Swapping side chains on a minibinder for a winged helix-turn-helix regulator

The target is a bacterial winged helix-turn-helix transcriptional regulator.

Target sequence: MKREPPSPIPLARLLALAYRQLIDELHVRLAALGYADVRPAFGYVLLALREQPTTGADIALLLGVTKQAASKLIDVMERGGYVRRKAHGNDARAKTIAITARGRKVLVTVESIYRGLEVEWADATSKERMEALRADLRTVVEVAHGGQLPAVRPTR

Starting binder: MTKEEILKEAEKLAAEADDLVDKLEDNPEAMKLYYKNSEYLPYKNQLKSESAYEGAEEKIKKGKEAIEELKKYL

Folding the sequences together gives this model.
């Protein structure tokens, strides 16, 4: 009985497996550093707040979620100390969301861990192949979005 | 430098950066500089494999330079 070589796994499934591996390992390393409560969605909110405070409505729009979903996410982040709500002038009803020192620290920690994980992947492949992979992924995304890299949004 | 010395210096950089963020969190120019140096200041978190130590002395040097620039905002 002759066995045919298996068809290559679809690239979409490899990307999902690779992404899951990165996220699972990120969570393990964050937990060891005292950031066990960090969820993947926190990074997107913190990136949006890195340069300037904004409103919960603007966060909802940026993330592509309802105002209620954004409000719940912001509540969790505030309880963890990553953001704070600030009164807008003297009007307590008009609040902005601002990143805290802890939020800034975890944002750069996440990015540093990702860089370390990419070095580990380069050990399994090569630095040259990892840079080619980054460039090719960027190209296919940019082509689909008018030649520009779109804003990163949470996946479901 | 030995790997132990590299890790010690990287841990020191991260601790100094964390202290400066606490002191400078409301200074947008300082925070912009902090994020610009996110490759160097928390570098300790990249030191998980043997190959991560390649070029580490350069990254430590750049991290120390970033710390001195951040201190100018104090």
């Amino acid at each position: 009985m002759k066995r045919e070589p298996p068809s290559p796994i679809p690239l979409a499934r490899l990307l999902a497996l690779a992404y899951r591996q990165l996220i699972d390992e990120l969570h393990v390393r964050l937990a060891a550093l005292g950031y066990a409560d960090v969820r993947p969605a926190f990074g997107y909110v913190l990136l949006a707040l890195r340069e300037q405070p904004t409103t919960g409505a603007d966060i909802a729009l940026l993330l592509g979620v309802t105002k209620q979903a954004a409000s719940k996410l912001i509540d969790v982040m505030e309880r963890g100390g990553y953001v704070r709500r600030k009164a807008h002038g003297n009007d307590a009803r008009a609040k902005t969301i601002a990143i805290t020192a802890r939020g800034r620290k975890v944002l750069v920690t996440v990015e540093s861990i990702y860089r370390g994980l990419e070095v580990e992947w380069a050990d399994a492949t090569s630095k040259e192949r990892m840079e080619a992979l980054r460039a090719d992924l960027r190209t296919v995304v940019e082509v689909a979005h008018g030649g520009q890299l779109p804003a990163v949004r949470p996946t479901r | 430098m030995t790997k132990e010395e590299i890790l010690k210096e990287a841990e020191k950089l991260a601790a100094e950066a964390d202290d400066l963020v606490d002191k400078l969190e409301d200074n947008p120019e300082a925070m912009k500089l902090y994020y610009k140096n996110s490759e160097y200041l928390p570098y300790k978190n990249q030191l998980k494999s043997e190959s991560a130590y390649e070029g580490a002395e350069e990254k430590i040097k750049k991290g120390k330079e970033a710390i001195e620039e951040l201190k100018k905002y104090l």

Every structure and outcome here is computed, and none rests on a binding measurement.

Q: Is the E25S+Y43Q mutant predicted to bind less well than the starting design?

A: Yes, far less well. In the starting binder, loop residue E25 forms a salt bridge with target R84, rests on A101 and makes hydrogen bonds involving the backbone at the A101/R104 patch. Y43, in a later loop, only grazes target S112. Serine cannot supply the charge for that bridge, but the mutant has no reliable modelled placement, and neither swap can be blamed alone. The starting design remains the current lead.

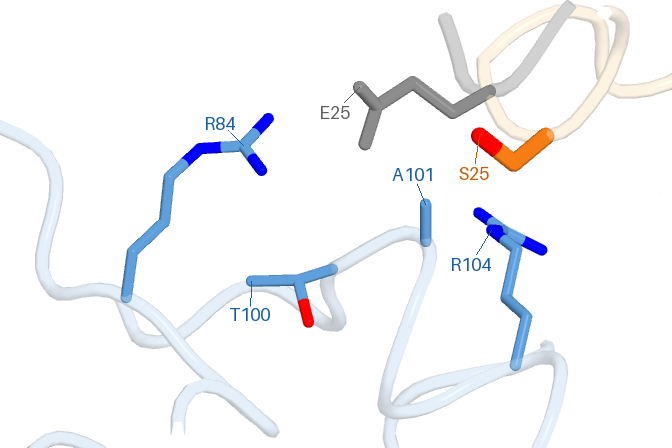
E25S beside target R84, A101 and R104, with the old side chain gray, the new one orange and target residues blue. Only one of the repeated predictions is pictured each time, with dashes for its possible hydrogen bonds; only those that persist from model to model count as bonds in the text.

Q: Does P42D make the binder stick better in the model?

A: No, predicted binding stays roughly where it was. Binder loop residue P42 lies against target V108 and S112, with a backbone hydrogen bond to the latter. Aspartate keeps all this and adds a hydrogen bond to S112. Elsewhere, backbone hydrogen bonds to target K105 and R115 disappear, as does binder Y35's packing on L107, perhaps cancelling the gain. The swap is not kept.

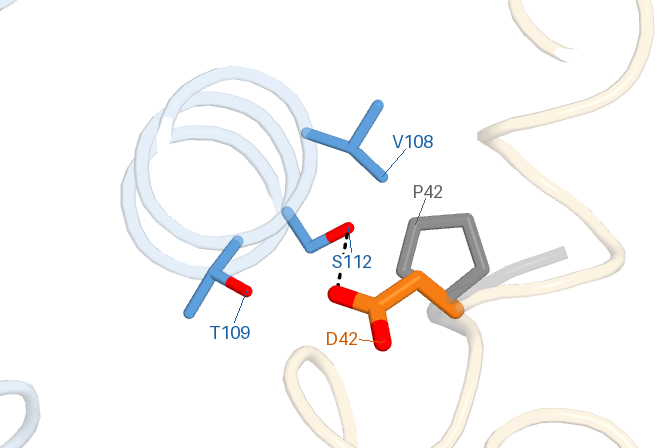
P42D with target V108, T109 and S112.

Q: Is E25S+N45G+K48W likely to strengthen binding?

A: No, it is predicted to weaken it greatly. All three swaps lie in binder loops. S25 stays on target A101 but loses the R84 salt bridge. N45 brushes target L33, T109, S112 and I113, whereas glycine brushes only L33. K48 leans on target R29, while tryptophan finds no lasting partner. New packing by binder Y43 and a salt bridge from D18 to target K105 apparently cannot compensate. The trio is dropped, with the blame unassigned.

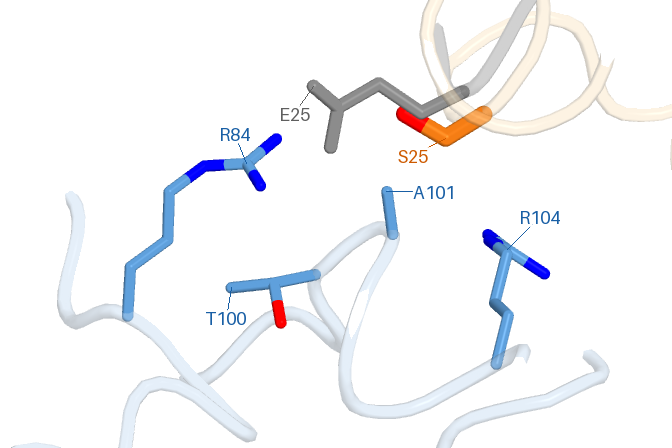
E25S among target R84, T100, A101 and R104.

Q: Any predicted binding benefit from V21A+D22E?

A: None, the pair is a large liability. On the binder's first helix, V21 nestles among target A101, R104 and K105, and D22 pairs with the charge of K105. Both replacements merely skim A101. Alanine is probably too small to fill the space, and glutamate keeps the charge without keeping the bridge. Binder D18 and E25 gain salt bridges to target K105 and R104, yet the mutant is still discarded.

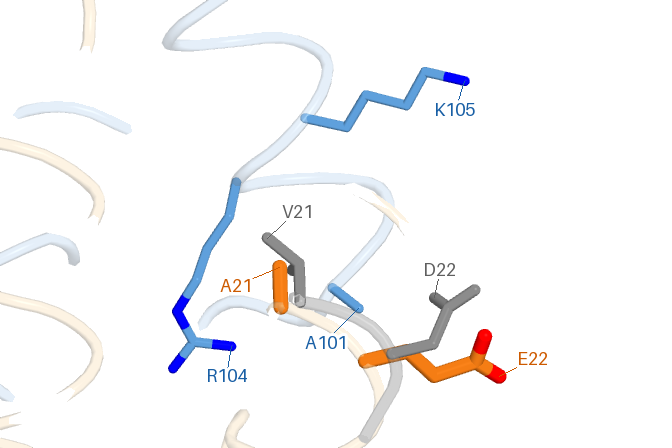
V21A and D22E facing target A101, R104 and K105.

Q: After D18P+P42T, is the binder expected to attach better than before?

A: No, much less well, and it has no dependable pose. Binder D18 normally touches target K105 from within the first helix, while P42 sits on target V108 and S112. Proline lacks the amide hydrogen that a helix needs, so D18P is a plausible culprit, although threonine's share is unknown. Neither swap is retained.

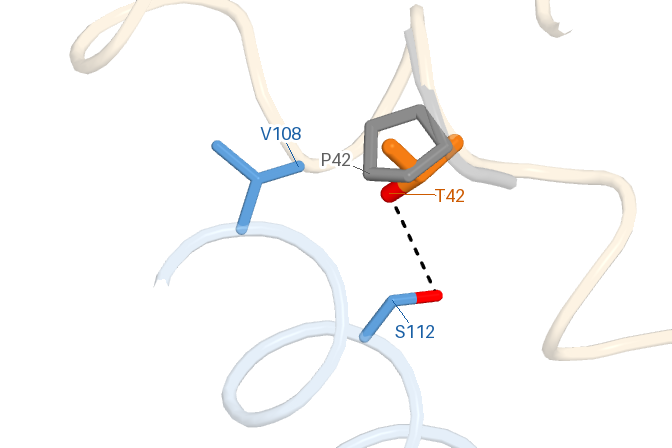
P42T next to target V108 and S112.

Q: Might the Y34R mutant be expected to bind more poorly?

A: Yes, far poorer binding is expected. Y34, on the binder's second helix, lays its ring against target R104 and V108. With arginine there, the model finds no convincing complex. The swap presumably removes a broad packing surface while bringing positive charge toward target R104 and K105. Tyrosine stays.

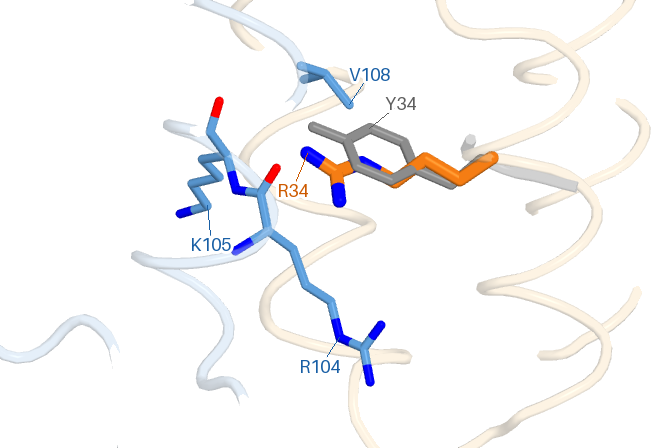
Y34R, overlaid on the earlier design's pose, with target R104, K105 and V108.

Q: Is D22T+E25P+E39F predicted to bind less well than the current lead?

A: Yes, by a wide margin. Binder D22 and E25 form salt bridges with target K105 and R84, and E39, on the second helix, lies against target R115. The mutant strips three negative charges from a binder facing basic residues, and proline also restricts the loop. Either effect could matter, but its placement is too uncertain to tell. All three swaps are dropped.

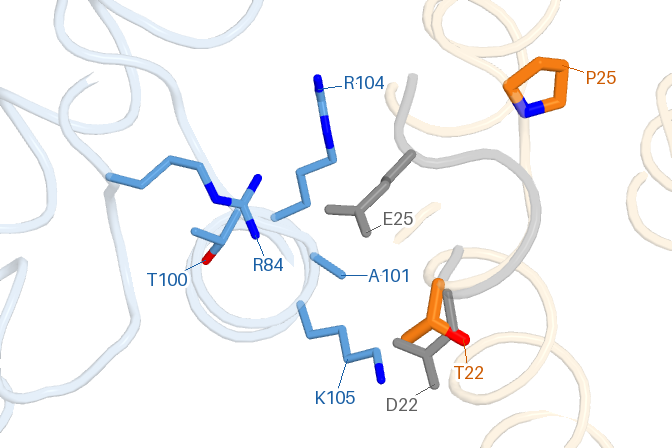
E25P and D22T, overlaid on the earlier design's pose, near target R84, A101, R104 and K105.

Q: Does Y34L+K48R improve the binder's modelled grip?

A: No, it makes predicted binding much worse. Leucine at binder position 34 still meets target V108 but no longer reaches R104, and neighboring Y35 loses its packing on R104 too. Binder R48 rests on target R29 as lysine did, now with the two positive charges close together. Poorer packing and repulsion may both contribute, and the current lead is unchanged.

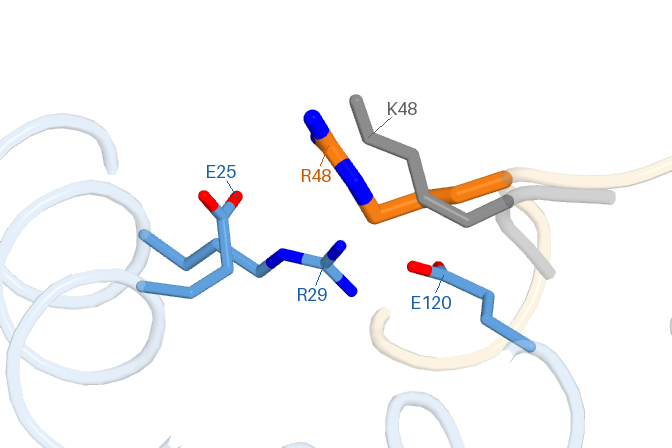
K48R with target E25, R29 and E120.

Q: Is Y35G+P42Q+S51Y likely to strengthen binding?

A: No, it probably weakens it. Y35, on the binder's second helix, spans target R50, R104, L107 and V108 and hydrogen-bonds to R104, all of which glycine gives up. Binder Q42 keeps the V108 contact and the backbone hydrogen bond to S112. In the loop, Y51 trades serine's hydrogen bond with target D123 for packing on A122 and D123. Losing Y35 looks the costliest change, though it is not isolated. The mutant is set aside.

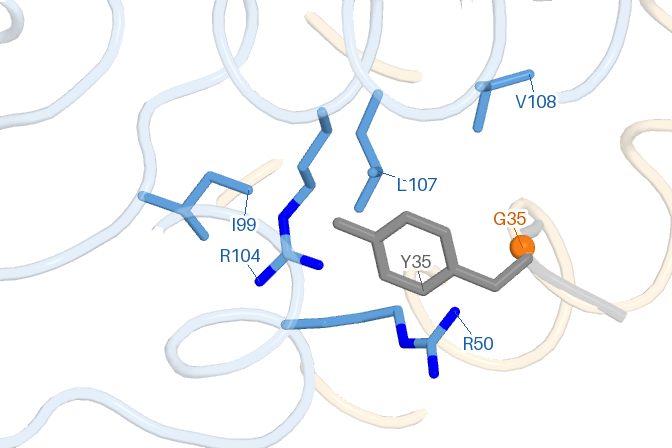
Y35G with target R50, R104, L107 and V108.

Q: Any binding benefit expected from Q46Y?

A: None, it is a serious liability in the model. Binder loop residue Q46 fits against target S112, R115 and G116. Tyrosine leaves G116 but hydrogen-bonds to R115, and binder N45 gains a bond to S112. Meanwhile, backbone hydrogen bonds from binder E25 to target R104 and from P42 to S112 vanish. The bulky ring may shift the binder, though these exchanges hardly explain so large a drop. Glutamine stays.

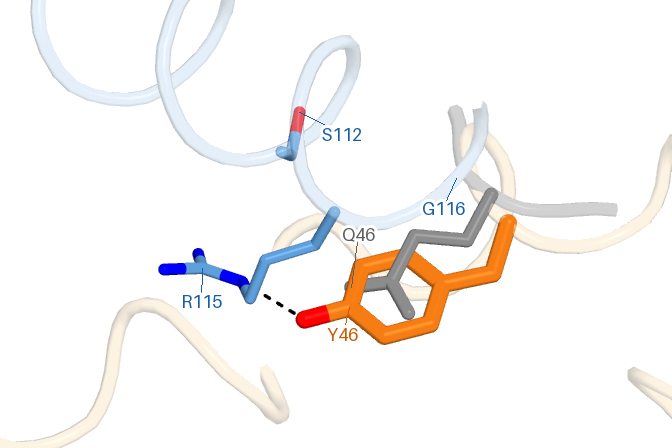
Q46Y against target S112, R115 and G116.

Q: With D18P+E25L+E39R, should the binder attach better?

A: No, predicted attachment is far weaker, with no trustworthy pose. Binder D18, E25 and E39 are acids facing target K105, R84 and R115, respectively. The swaps put proline in a helix, remove a salt bridge partner and set arginine opposite arginine. Any of these could do harm, and none is carried forward.

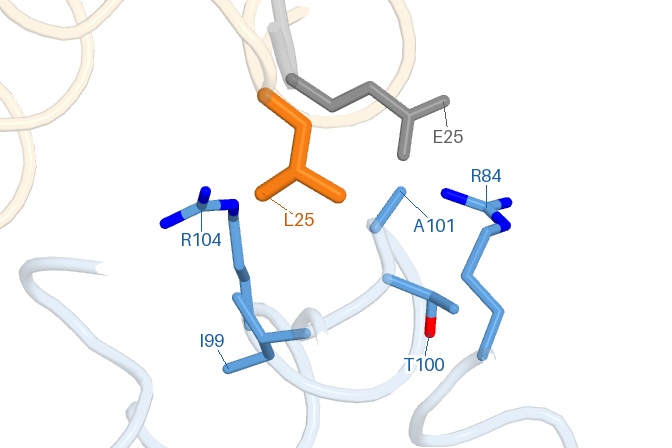
E25L, overlaid on the earlier design's pose, beside target R84, A101 and R104.

Q: Might N45K be expected to bind more poorly?

A: Yes, much more poorly. Binder N45 only lightly touches target L33, T109, S112 and I113, yet the lysine mutant cannot be placed with confidence. A long, charged side chain may be hard to accommodate against this partly hydrophobic patch. Evidently a position with little contact can still be sensitive. The swap is rejected.

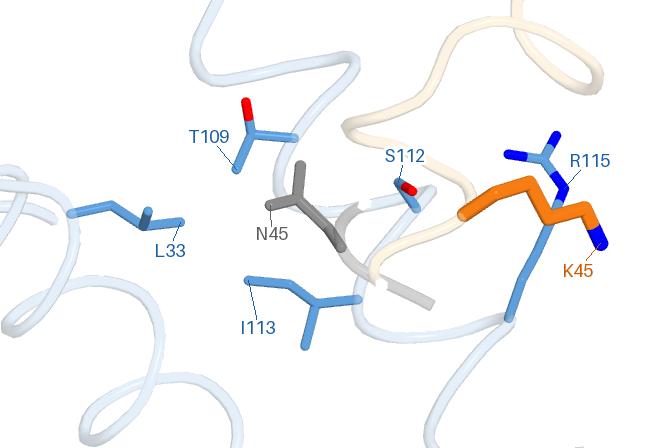
N45K, overlaid on the earlier design's pose, near target L33, T109, S112 and I113.

Q: Is the E39K mutant predicted to bind less well than the current lead?

A: Yes, far less well, again without a credible pose. Binder E39 packs against target R115. Although they form no salt bridge, reversing the charge probably turns attraction into repulsion. This fits the poor showing of the mutants containing E39F and E39R. The starting design is still the current lead.

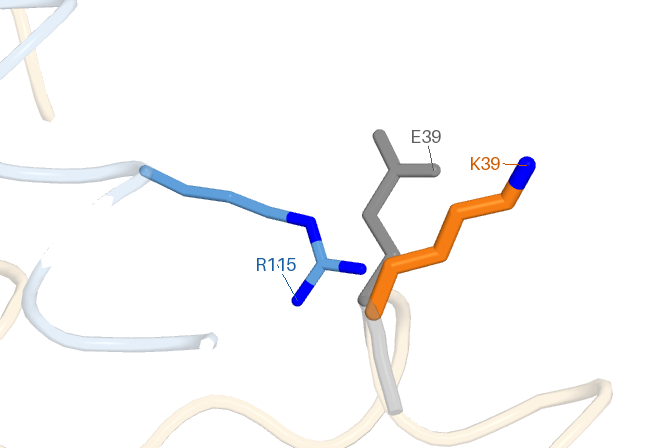
E39K, overlaid on the earlier design's pose, opposite target R115.

Q: Does E25S+P42N make the binder stick better in the model?

A: Yes, it improves predicted binding. Binder S25 gives up the salt bridge to target R84, stays on A101 and adds a hydrogen bond to R104. N42 only skims target V108, T109 and S112, where proline packed, while binder N45 settles onto S112. Binder S38 loses its hydrogen bonds to target R115, so the contacts do not readily explain the gain. Since E25S also appears in two much weaker mutants, its effect may depend on its companions. This pair becomes the current lead.

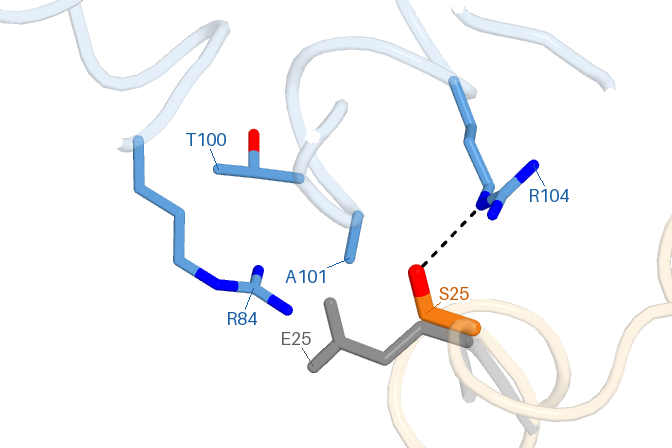
E25S with target R84, T100, A101 and R104.

Q: Is adding K48W likely to strengthen binding?

A: Yes, that is the prediction. Binder W48 packs on target R29, as lysine did, but offers a flat, neutral ring in place of a like charge, which should suit arginine. Binder N42 now packs on and hydrogen-bonds to target S112, although S49 loses its bond to target D123. In the earlier triple mutant, W48 found no steady partner, so the surrounding loop probably matters. K48W joins the current lead.

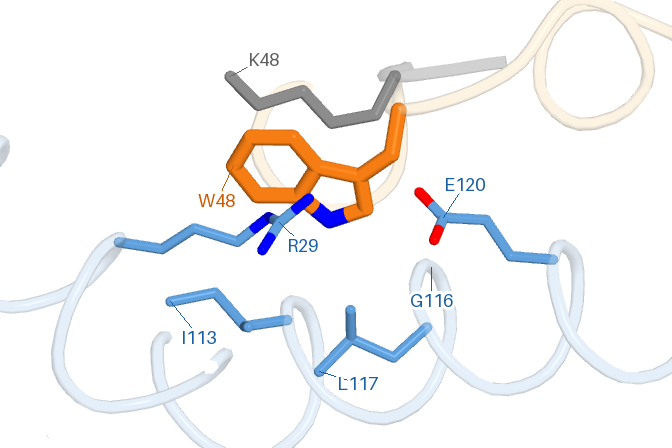
K48W near target R29, I113, G116 and E120.

Q: Any predicted binding benefit from Y43Q+N45G+A66G?

A: Yes, there is a benefit. Binder Q43 grazes target S112, where the current lead's tyrosine has no steady contact. G45 replaces asparagine's glancing touches with a backbone hydrogen bond to S112. Position 66, on the third helix, stays off the target before and after. Binder N42 moves its side-chain hydrogen bond from target S112 to T109, K44 meets L33, and Q46 bonds to S112 backbone to backbone. Glycine may let the loop approach more closely, but no swap earns the credit alone. All three are kept.

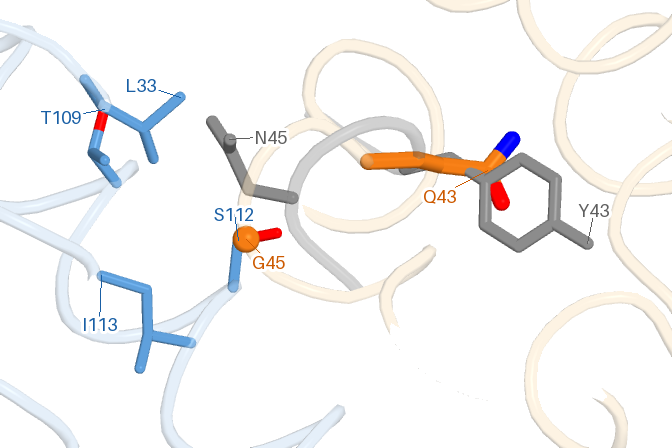
N45G and Y43Q beside target L33, T109, S112 and I113.

The best design overall is E25S+P42N+Y43Q+N45G+K48W+A66G, which has a confidently modelled interface and is predicted to bind far better than the start.

Final binder: MTKEEILKEAEKLAAEADDLVDKLSDNPEAMKLYYKNSEYLNQKGQLWSESAYEGAEEKIKKGKEGIEELKKYL

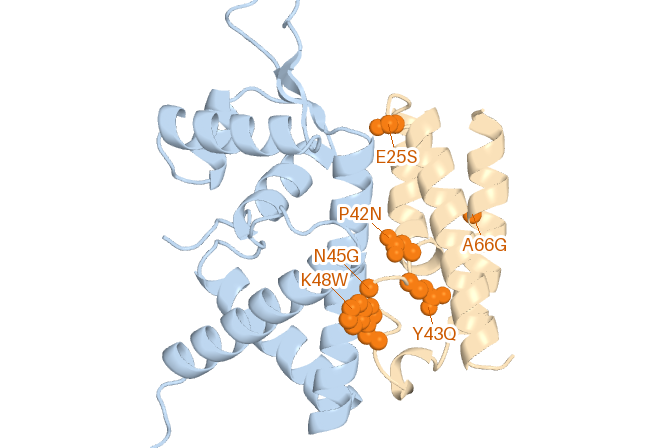
The whole final complex, with the target pale blue, the binder pale orange and side chains that differ from the start as orange spheres.

Along the target helix bearing A101, R104, K105 and V108, the predictions favor close packing by binder V21 and the aromatic rings of Y34 and Y35, with a hydrogen-bonding serine at 25. They favor acids opposite basic residues: in the final model, binder D18 and D22 face target K105, D26 takes over the R84 salt bridge, E39 lies on R115 and E54 pairs with K127.

Around target T109 and S112, they favor a polar binder loop with N42, Q43, G45 and Q46 that can hydrogen-bond through its backbone. Beyond it, binder W48 covers target R29 and A32, and S51 bonds to D123. These preferences appear to depend on one another, since E25S, Y43Q, N45G and K48W all occur in poorly predicted mutants that retain P42.

The predictions argue against positive charge at binder positions 34, 39 and 45 and against tyrosine at 46. Less firmly, because those swaps come only in combinations, they also disfavor shrinking V21 or Y35 and putting proline in the first helix.